# Fitting an antibody to a WYL domain-containing protein

An arginine on a target loop sits among aromatic side chains from an antibody's light chain, its charge paired with an aspartate. The target is a bacterial WYL domain-containing protein, and the binder is an antibody Fv. Every structure and binding verdict here comes from computation, not experiment.

Target sequence: MLPNTIQLISQAIKEKRCIAVRYHDQRQIRVVEPHAVYTDERGELVMDGYQTRGHSASGRPPPFWRPFRMSKITAVSVLKETFQPRVAEGFSANRLKYRSGLVAIVQDSQPAFAYVYPAQTTEIGPHLPDGLRR

Starting design: VH: QVQLVQSGAEVKKPGASVKVSCKASGYTFLDHFIHWVRQAPGQGLEWMGRILPIIDITKYAPRLQDRVTMTRDTSTSTVYMELSSLRSEDTAVYYCARGLRVFTNDNTGLDYWGQGTTVTVSS VL: DVVMTQSPLSLPVTLGQPASISCKSSQSLQDDEGINYLNWFQQRPGQSPRRLIYKASNRSSGVPDRFSGSGSGTDFTLKISRVEAEDVGVYYCMQDDKAPFTFGQGTRLEIK

Predicted starting complex, target first:
Amino acid sequence: MLPNTIQLISQAIKEKRCIAVRYHDQRQIRVVEPHAVYTDERGELVMDGYQTRGHSASGRPPPFWRPFRMSKITAVSVLKETFQPRVAEGFSANRLKYRSGLVAIVQDSQPAFAYVYPAQTTEIGPHLPDGLRR
Amino acid sequence: QVQLVQSGAEVKKPGASVKVSCKASGYTFLDHFIHWVRQAPGQGLEWMGRILPIIDITKYAPRLQDRVTMTRDTSTSTVYMELSSLRSEDTAVYYCARGLRVFTNDNTGLDYWGQGTTVTVSS
Amino acid sequence: DVVMTQSPLSLPVTLGQPASISCKSSQSLQDDEGINYLNWFQQRPGQSPRRLIYKASNRSSGVPDRFSGSGSGTDFTLKISRVEAEDVGVYYCMQDDKAPFTFGQGTRLEIK
Repeated sequence: MLPNTIQLISQAIKEKRCIAVRYHDQRQIRVVEPHAVYTDERGELVMDGYQTRGHSASGRPPPFWRPFRMSKITAVSVLKETFQPRVAEGFSANRLKYRSGLVAIVQDSQPAFAYVYPAQTTEIGPHLPDGLRR
Repeated sequence: QVQLVQSGAEVKKPGASVKVSCKASGYTFLDHFIHWVRQAPGQGLEWMGRILPIIDITKYAPRLQDRVTMTRDTSTSTVYMELSSLRSEDTAVYYCARGLRVFTNDNTGLDYWGQGTTVTVSS
Repeated sequence: DVVMTQSPLSLPVTLGQPASISCKSSQSLQDDEGINYLNWFQQRPGQSPRRLIYKASNRSSGVPDRFSGSGSGTDFTLKISRVEAEDVGVYYCMQDDKAPFTFGQGTRLEIK
């Protein structure tokens, strides 16, 4: 059974949990604080993440902000490590890109214990390989 | 075998609302945007907006955003476009079209179109 | 909004001869990977639009190879190498780079 990438990342956002991702054609893992999932103007799903560890194609050392195109995420795991919203590092829920097409965004209040979102049909989501280690 | 089948023609008075349906088959309904495009008589095409069924996310053309609502019923693989406060200028053929598939790297939109629904607004 | 301008708006063509339609955008449609978000549609009389070309130069499935698209940035062209009777209709370019998505005014192709 393939995991629902939207559901997994949205749950991590709600719980303020870090994620491990493999991105694009790269095998190396990135550790990311997922802050929002939204659709861009072309209709592509994007995750705004604060990358704290792992690979950077540009050689730029973490931490930094990165818009991750969700179609290019090839593996995702939700970690036990948690985070607080990176407001001091520039996160704002009021940005124009979040005003339409918003799927999930971190909240300023203390997280409630999350319930699993009801399952939605995801016939062609990213395949999460068994045995992915963080 | 992708099909988008729309509801039948409508005649409305100014100030009324219209709700047009678009039933999809032959593909993964949840993962594709559905767009709405209209065409006034003798005129070109106007993009109205889009909906992504899996997560019920919409984007509307700014000219229409106060009057248009797009919804979906995942159990019937159907999307709806509702346009309120109708004016004579809203007389057009309304098309649904299949859009971008999310979670793929090699994907393009507006590849399949419904047959169109004529909406006539007259006093 | 990105303005899409087609020329000519009316295109009478002799059967079997080539036809060419220009489309210009008010902003570049090219992304940082070199992809151009420009599409061409055909609308035959009384029918729904049909996509011919996507990403400026890729033919949609089932579209005859006499149709070709070219161009980049702000300037795009649709070519029909040999016009056939079934090609009569209106041709639209459309950008899907920035919402709201916008169409050209259309080019009416007729056999003279």

That arginine is target R42. HC and LC mark the binder's heavy and light chains, each numbered sequentially. Every round mutates the running best, initially the starting design, and is compared with it.

## Round 1: HC K59→Q

HC K59→Q, in CDR-H2, ranks far worse. The lysine only grazes target S100, yet the glutamine variant cannot be placed reliably on the target. So faint a contact does not explain the loss.

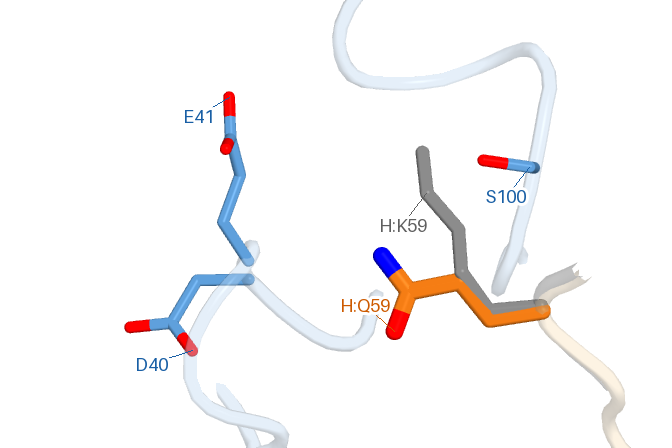
HC K59→Q overlaid on the earlier pose near target D40, E41 and S100, with the old side chain gray, the new one orange and the target blue. Dashes in these pictures mark polar contacts in a single prediction; the text counts only contacts that most of the models share.

## Round 2: LC Y37→E

With LC Y37→E, the modelled interaction gets much weaker. This CDR-L1 tyrosine rests against target R42, and without it no dependable pose emerges. Glutamate could complement the arginine's charge, but apparently cannot replace the tyrosine's broad contact.

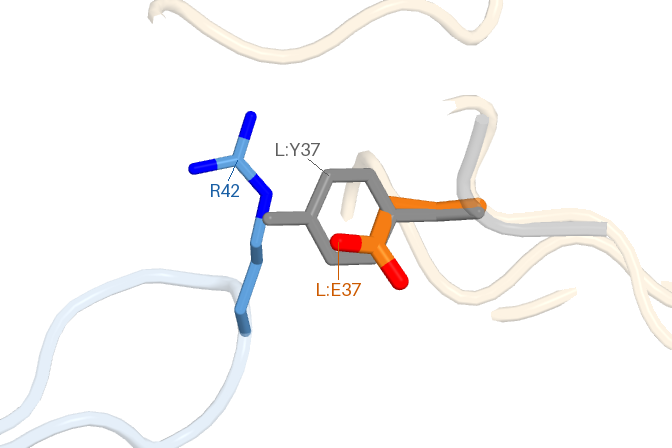
LC Y37→E overlaid on the earlier pose beside target R42.

## Round 3: HC T28→N + HC I57→L

HC T28→N + HC I57→L is predicted to be harmless, but is not kept. Neither residue at HC 28 holds a target contact. The CDR-H2 leucine still meets target G101 and adds T39, while the pose shifts and HC R50 loses its hydrogen bond to target D40's backbone. Gain and loss may cancel.

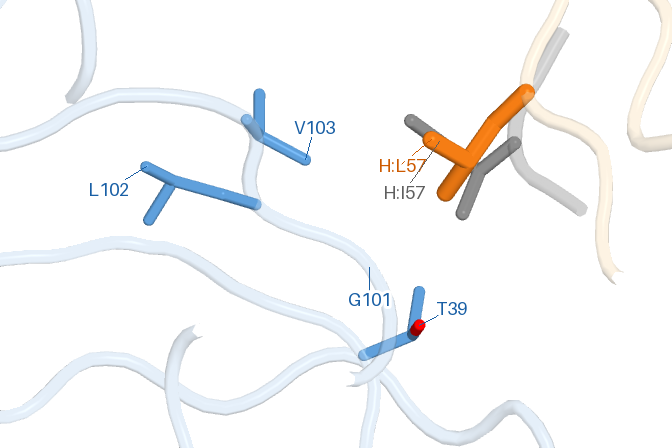
HC I57→L with target T39, G101, L102 and V103.

## Round 4: HC R101→Y + HC N105→K

The CDR-H3 pair HC R101→Y + HC N105→K outperforms the start in silico and becomes the running best. HC 101 has no lasting target contact before or after. At HC 105, a hydrogen bond to target S71 fades to a graze, and HC F103 leaves target L45. These contacts do not explain the gain, and neither mutation can be credited alone.

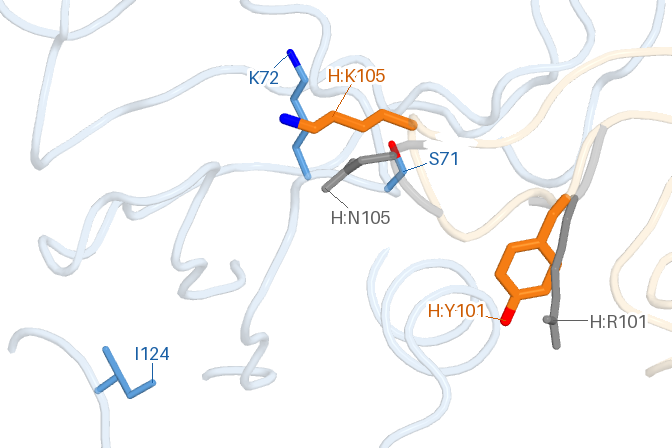
HC R101→Y + HC N105→K with target S71, K72 and I124.

## Round 5: HC R50→N + HC I57→M

HC R50→N + HC I57→M is predicted to be very harmful, leaving the pose uncertain. The CDR-H2 arginine hydrogen-bonds to the backbone of target D40 and E41, while the isoleucine lies against G101. Asparagine may be too short to make those bonds, though methionine could share the blame.

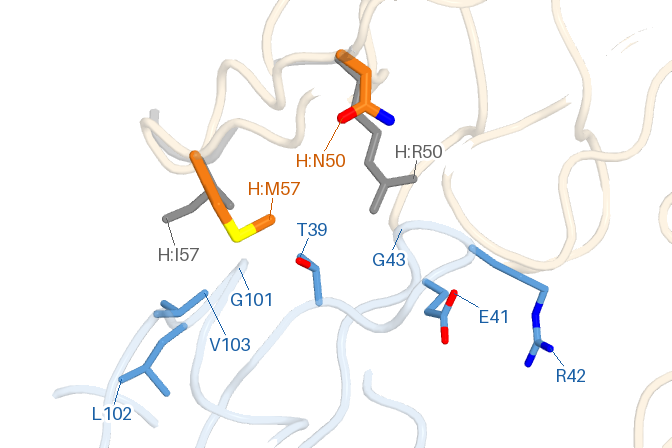
HC R50→N + HC I57→M overlaid on the earlier pose near target T39, E41 and G101.

## Round 6: LC D97→L

LC D97→L, in CDR-L3, ranks far worse. The aspartate forms a salt bridge with target R42, whereas the leucine variant has no trustworthy placement. A greasy side chain probably leaves the arginine's charge poorly compensated.

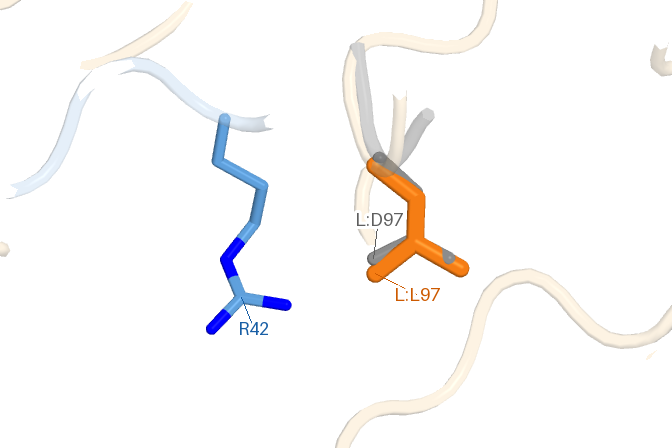
LC D97→L overlaid on the earlier pose beside target R42.

## Round 7: LC D97→S

LC D97→S is predicted to bind worse. Serine only brushes target R42, and an added backbone hydrogen bond between LC A99 and target E41 does not appear to repay the lost salt bridge. Being small and polar may make serine less disruptive than leucine, but neither supplies the charge.

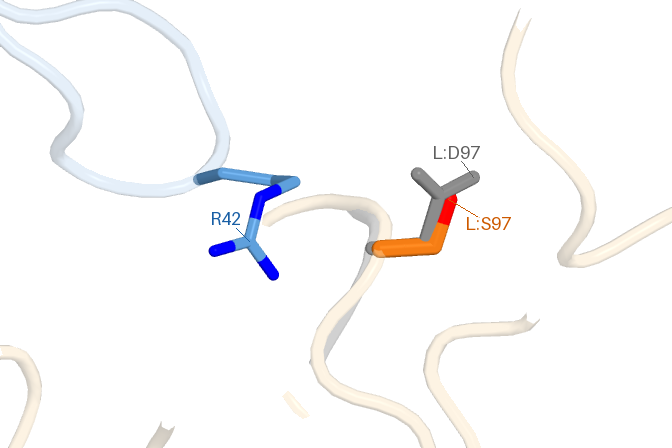
LC D97→S beside target R42, with the old binder overlaid on the new pose.

## Round 8: HC I55→Y + HC T104→V

HC I55→Y + HC T104→V ranks about level, so the running best stands. In CDR-H2, tyrosine meets target V103 as isoleucine does. In CDR-H3, valine gives up threonine's faint contact with target S71.

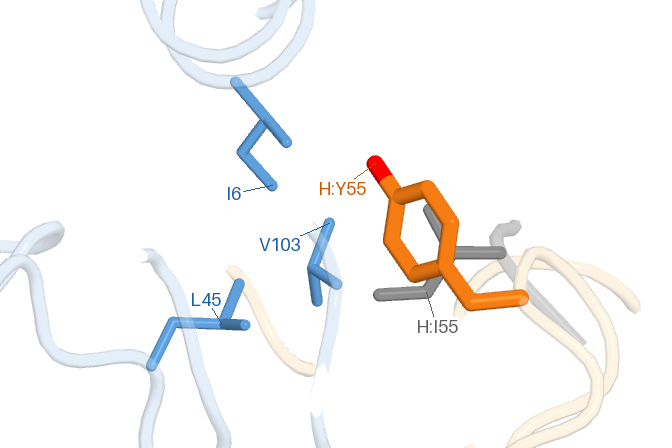
HC I55→Y with target I6, L45 and V103.

## Round 9: HC T104→S + LC D96→Q

HC T104→S + LC D96→Q underperforms badly in silico. The threonine only skims target S71 and the aspartate only skims R42, yet the variant finds no convincing pose. Removing negative charge near the arginine might matter, but the contacts leave the cause open.

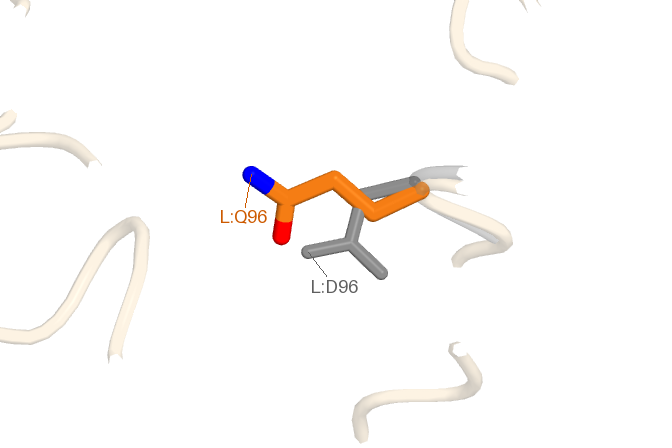
LC D96→Q overlaid on the earlier pose, with no target residue close enough to draw.

## Round 10: LC Y37→F

The modelled interaction gets weaker with LC Y37→F. Phenylalanine still lies against target R42, which may be why it costs less than glutamate. The missing hydroxyl seems to matter too, although no specific contact shows why.

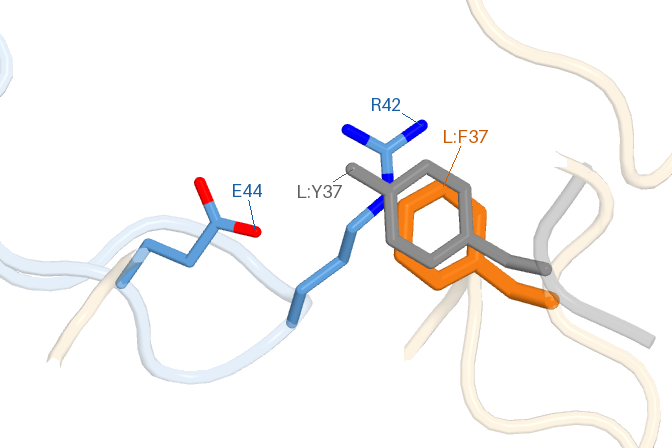
LC Y37→F with target R42 and E44.

## Round 11: HC I57→V + LC A99→L

HC I57→V + LC A99→L ranks worse. Valine stays against target G101, and HC K59 settles onto S100. In CDR-L3, a backbone hydrogen bond to target E41 gives way to leucine packing. That seems a poor trade beside a charged residue, though neither mutation is tested alone.

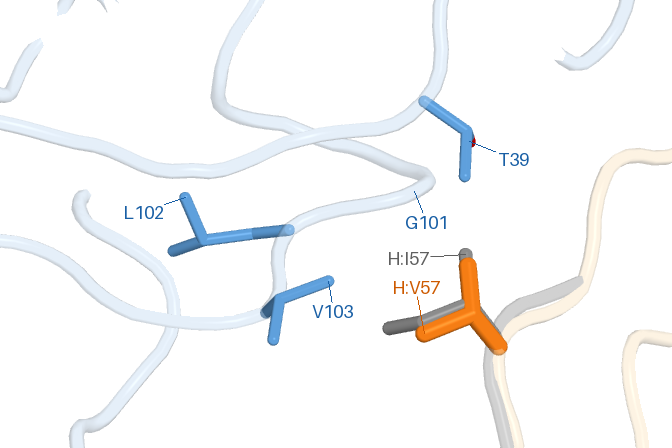
HC I57→V near target T39, G101 and V103, with the old binder overlaid on the new pose.

## Round 12: HC I55→Y

On its own, HC I55→Y is predicted to bind better and joins the running best. The larger ring keeps target V103 and reaches I6 and F113, plausibly covering more hydrophobic surface. HC L30 now meets target Y115, while target Y117 gains a hydrogen bond from HC D31 and packing from HC I54. By comparison, HC T104→V appears to cancel this benefit in round 8.

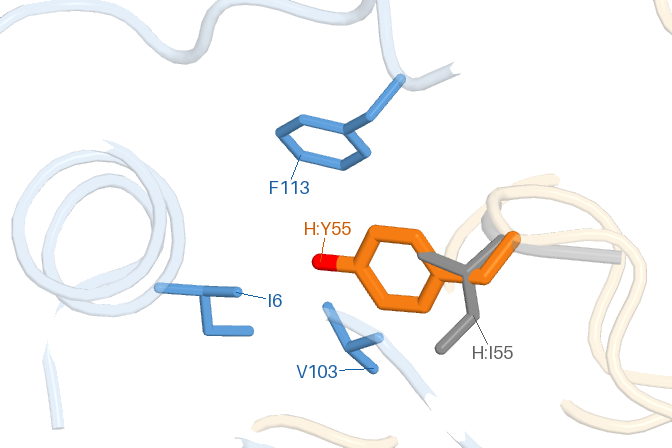
HC I55→Y near target I6, V103 and F113, with the old binder overlaid on the new pose.

## Round 13: HC D31→Y + HC L100→M

HC D31→Y + HC L100→M leaves the ranking about unchanged and is set aside. The CDR-H1 tyrosine trades the bond to target Y117 for packing against L2 and P3. In CDR-H3, methionine keeps target E44 but loses G43, and HC F103 regains L45. Packing against target F113, Y115 and Y117 disappears, so one patch may simply replace another.

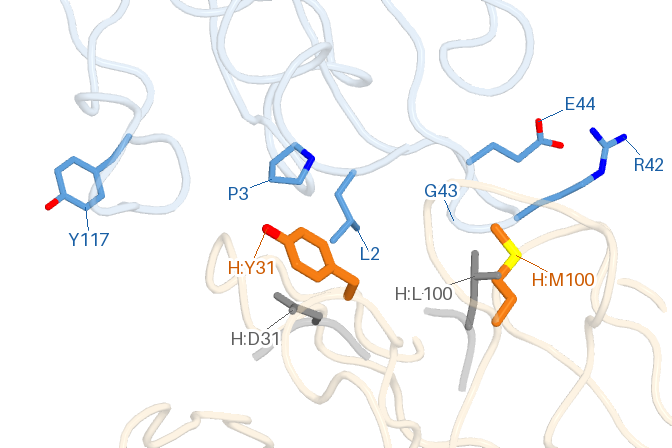
HC D31→Y + HC L100→M with target L2, P3, G43, E44 and Y117.

## Round 14: HC F33→W + HC K105→V

With HC F33→W + HC K105→V, the modelled interaction gets stronger, and both mutations carry forward. The CDR-H1 tryptophan keeps target G43, adds T39 and hydrogen-bonds to G43's backbone, which phenylalanine's ring cannot do.

Going into this round, HC K105 forms a salt bridge with target E44 but lies near the positive R69. Valine keeps the E44 packing and sheds both the bridge and the likely repulsion. HC I54 also loses target Y117. Either mutation, or both, could drive the gain.

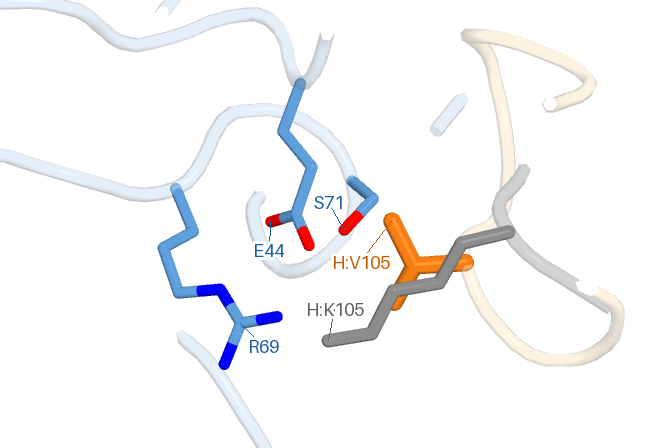
HC K105→V with target E44, R69 and S71.

## Round 15: HC Y55→R + HC T58→I

HC Y55→R + HC T58→I is predicted to be harmful. Tyrosine's packing against target V103 gives way to glancing contacts with I6, Q7, S10 and V103, and HC 58 loses its light touch on S100. Arginine probably suits this largely hydrophobic patch poorly, though its effect is not isolated.

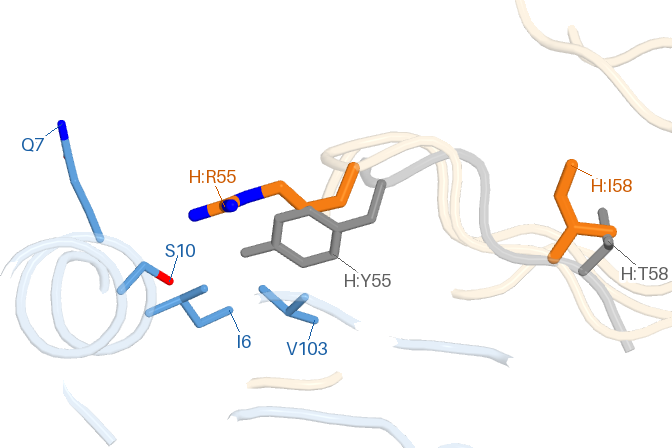
HC Y55→R + HC T58→I with target I6, Q7, S10 and V103.

## What this target wants

The best design overall comes from round 14 and ranks far better than the start. It carries HC F33→W + HC I55→Y + HC R101→Y + HC N105→V.

Final design: VH: QVQLVQSGAEVKKPGASVKVSCKASGYTFLDHWIHWVRQAPGQGLEWMGRILPIYDITKYAPRLQDRVTMTRDTSTSTVYMELSSLRSEDTAVYYCARGLYVFTVDNTGLDYWGQGTTVTVSS VL: DVVMTQSPLSLPVTLGQPASISCKSSQSLQDDEGINYLNWFQQRPGQSPRRLIYKASNRSSGVPDRFSGSGSGTDFTLKISRVEAEDVGVYYCMQDDKAPFTFGQGTRLEIK

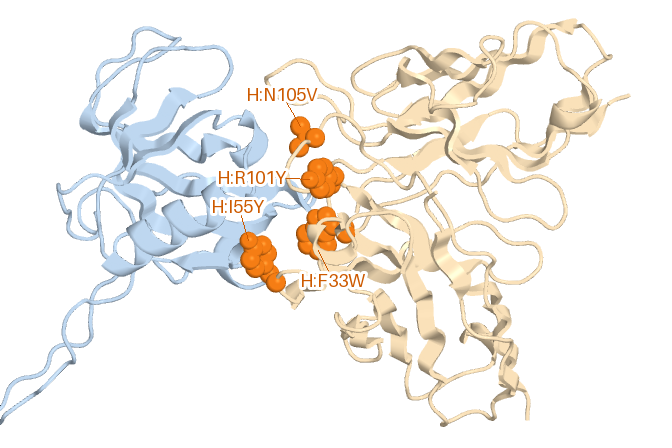
The final complex, with the target pale blue, the binder pale orange and side chains that differ from the start as orange spheres.

The predictions favor surrounding target R42 with an acid, LC D97, and aromatic rings, LC Y37 and LC F101. The neighboring target backbone takes hydrogen bonds from HC R50 and HC W33, while acidic LC D31 and LC E33 face the basic patch of target R69 and K72.

Hydrophobic packing completes the modelled interface: HC Y55 against target V103, HC I57 against G101, HC V102 against L45 and HC F103 against the N-terminus. Tyrosine is favored over isoleucine at HC 55.

The predictions argue against removing the charge at LC 97, the ring or hydroxyl at LC 37, or the lysine at HC 59. Less directly, paired mutations caution against shortening HC R50, neutralizing LC D96, enlarging LC A99, replacing HC T104 or putting arginine at HC 55.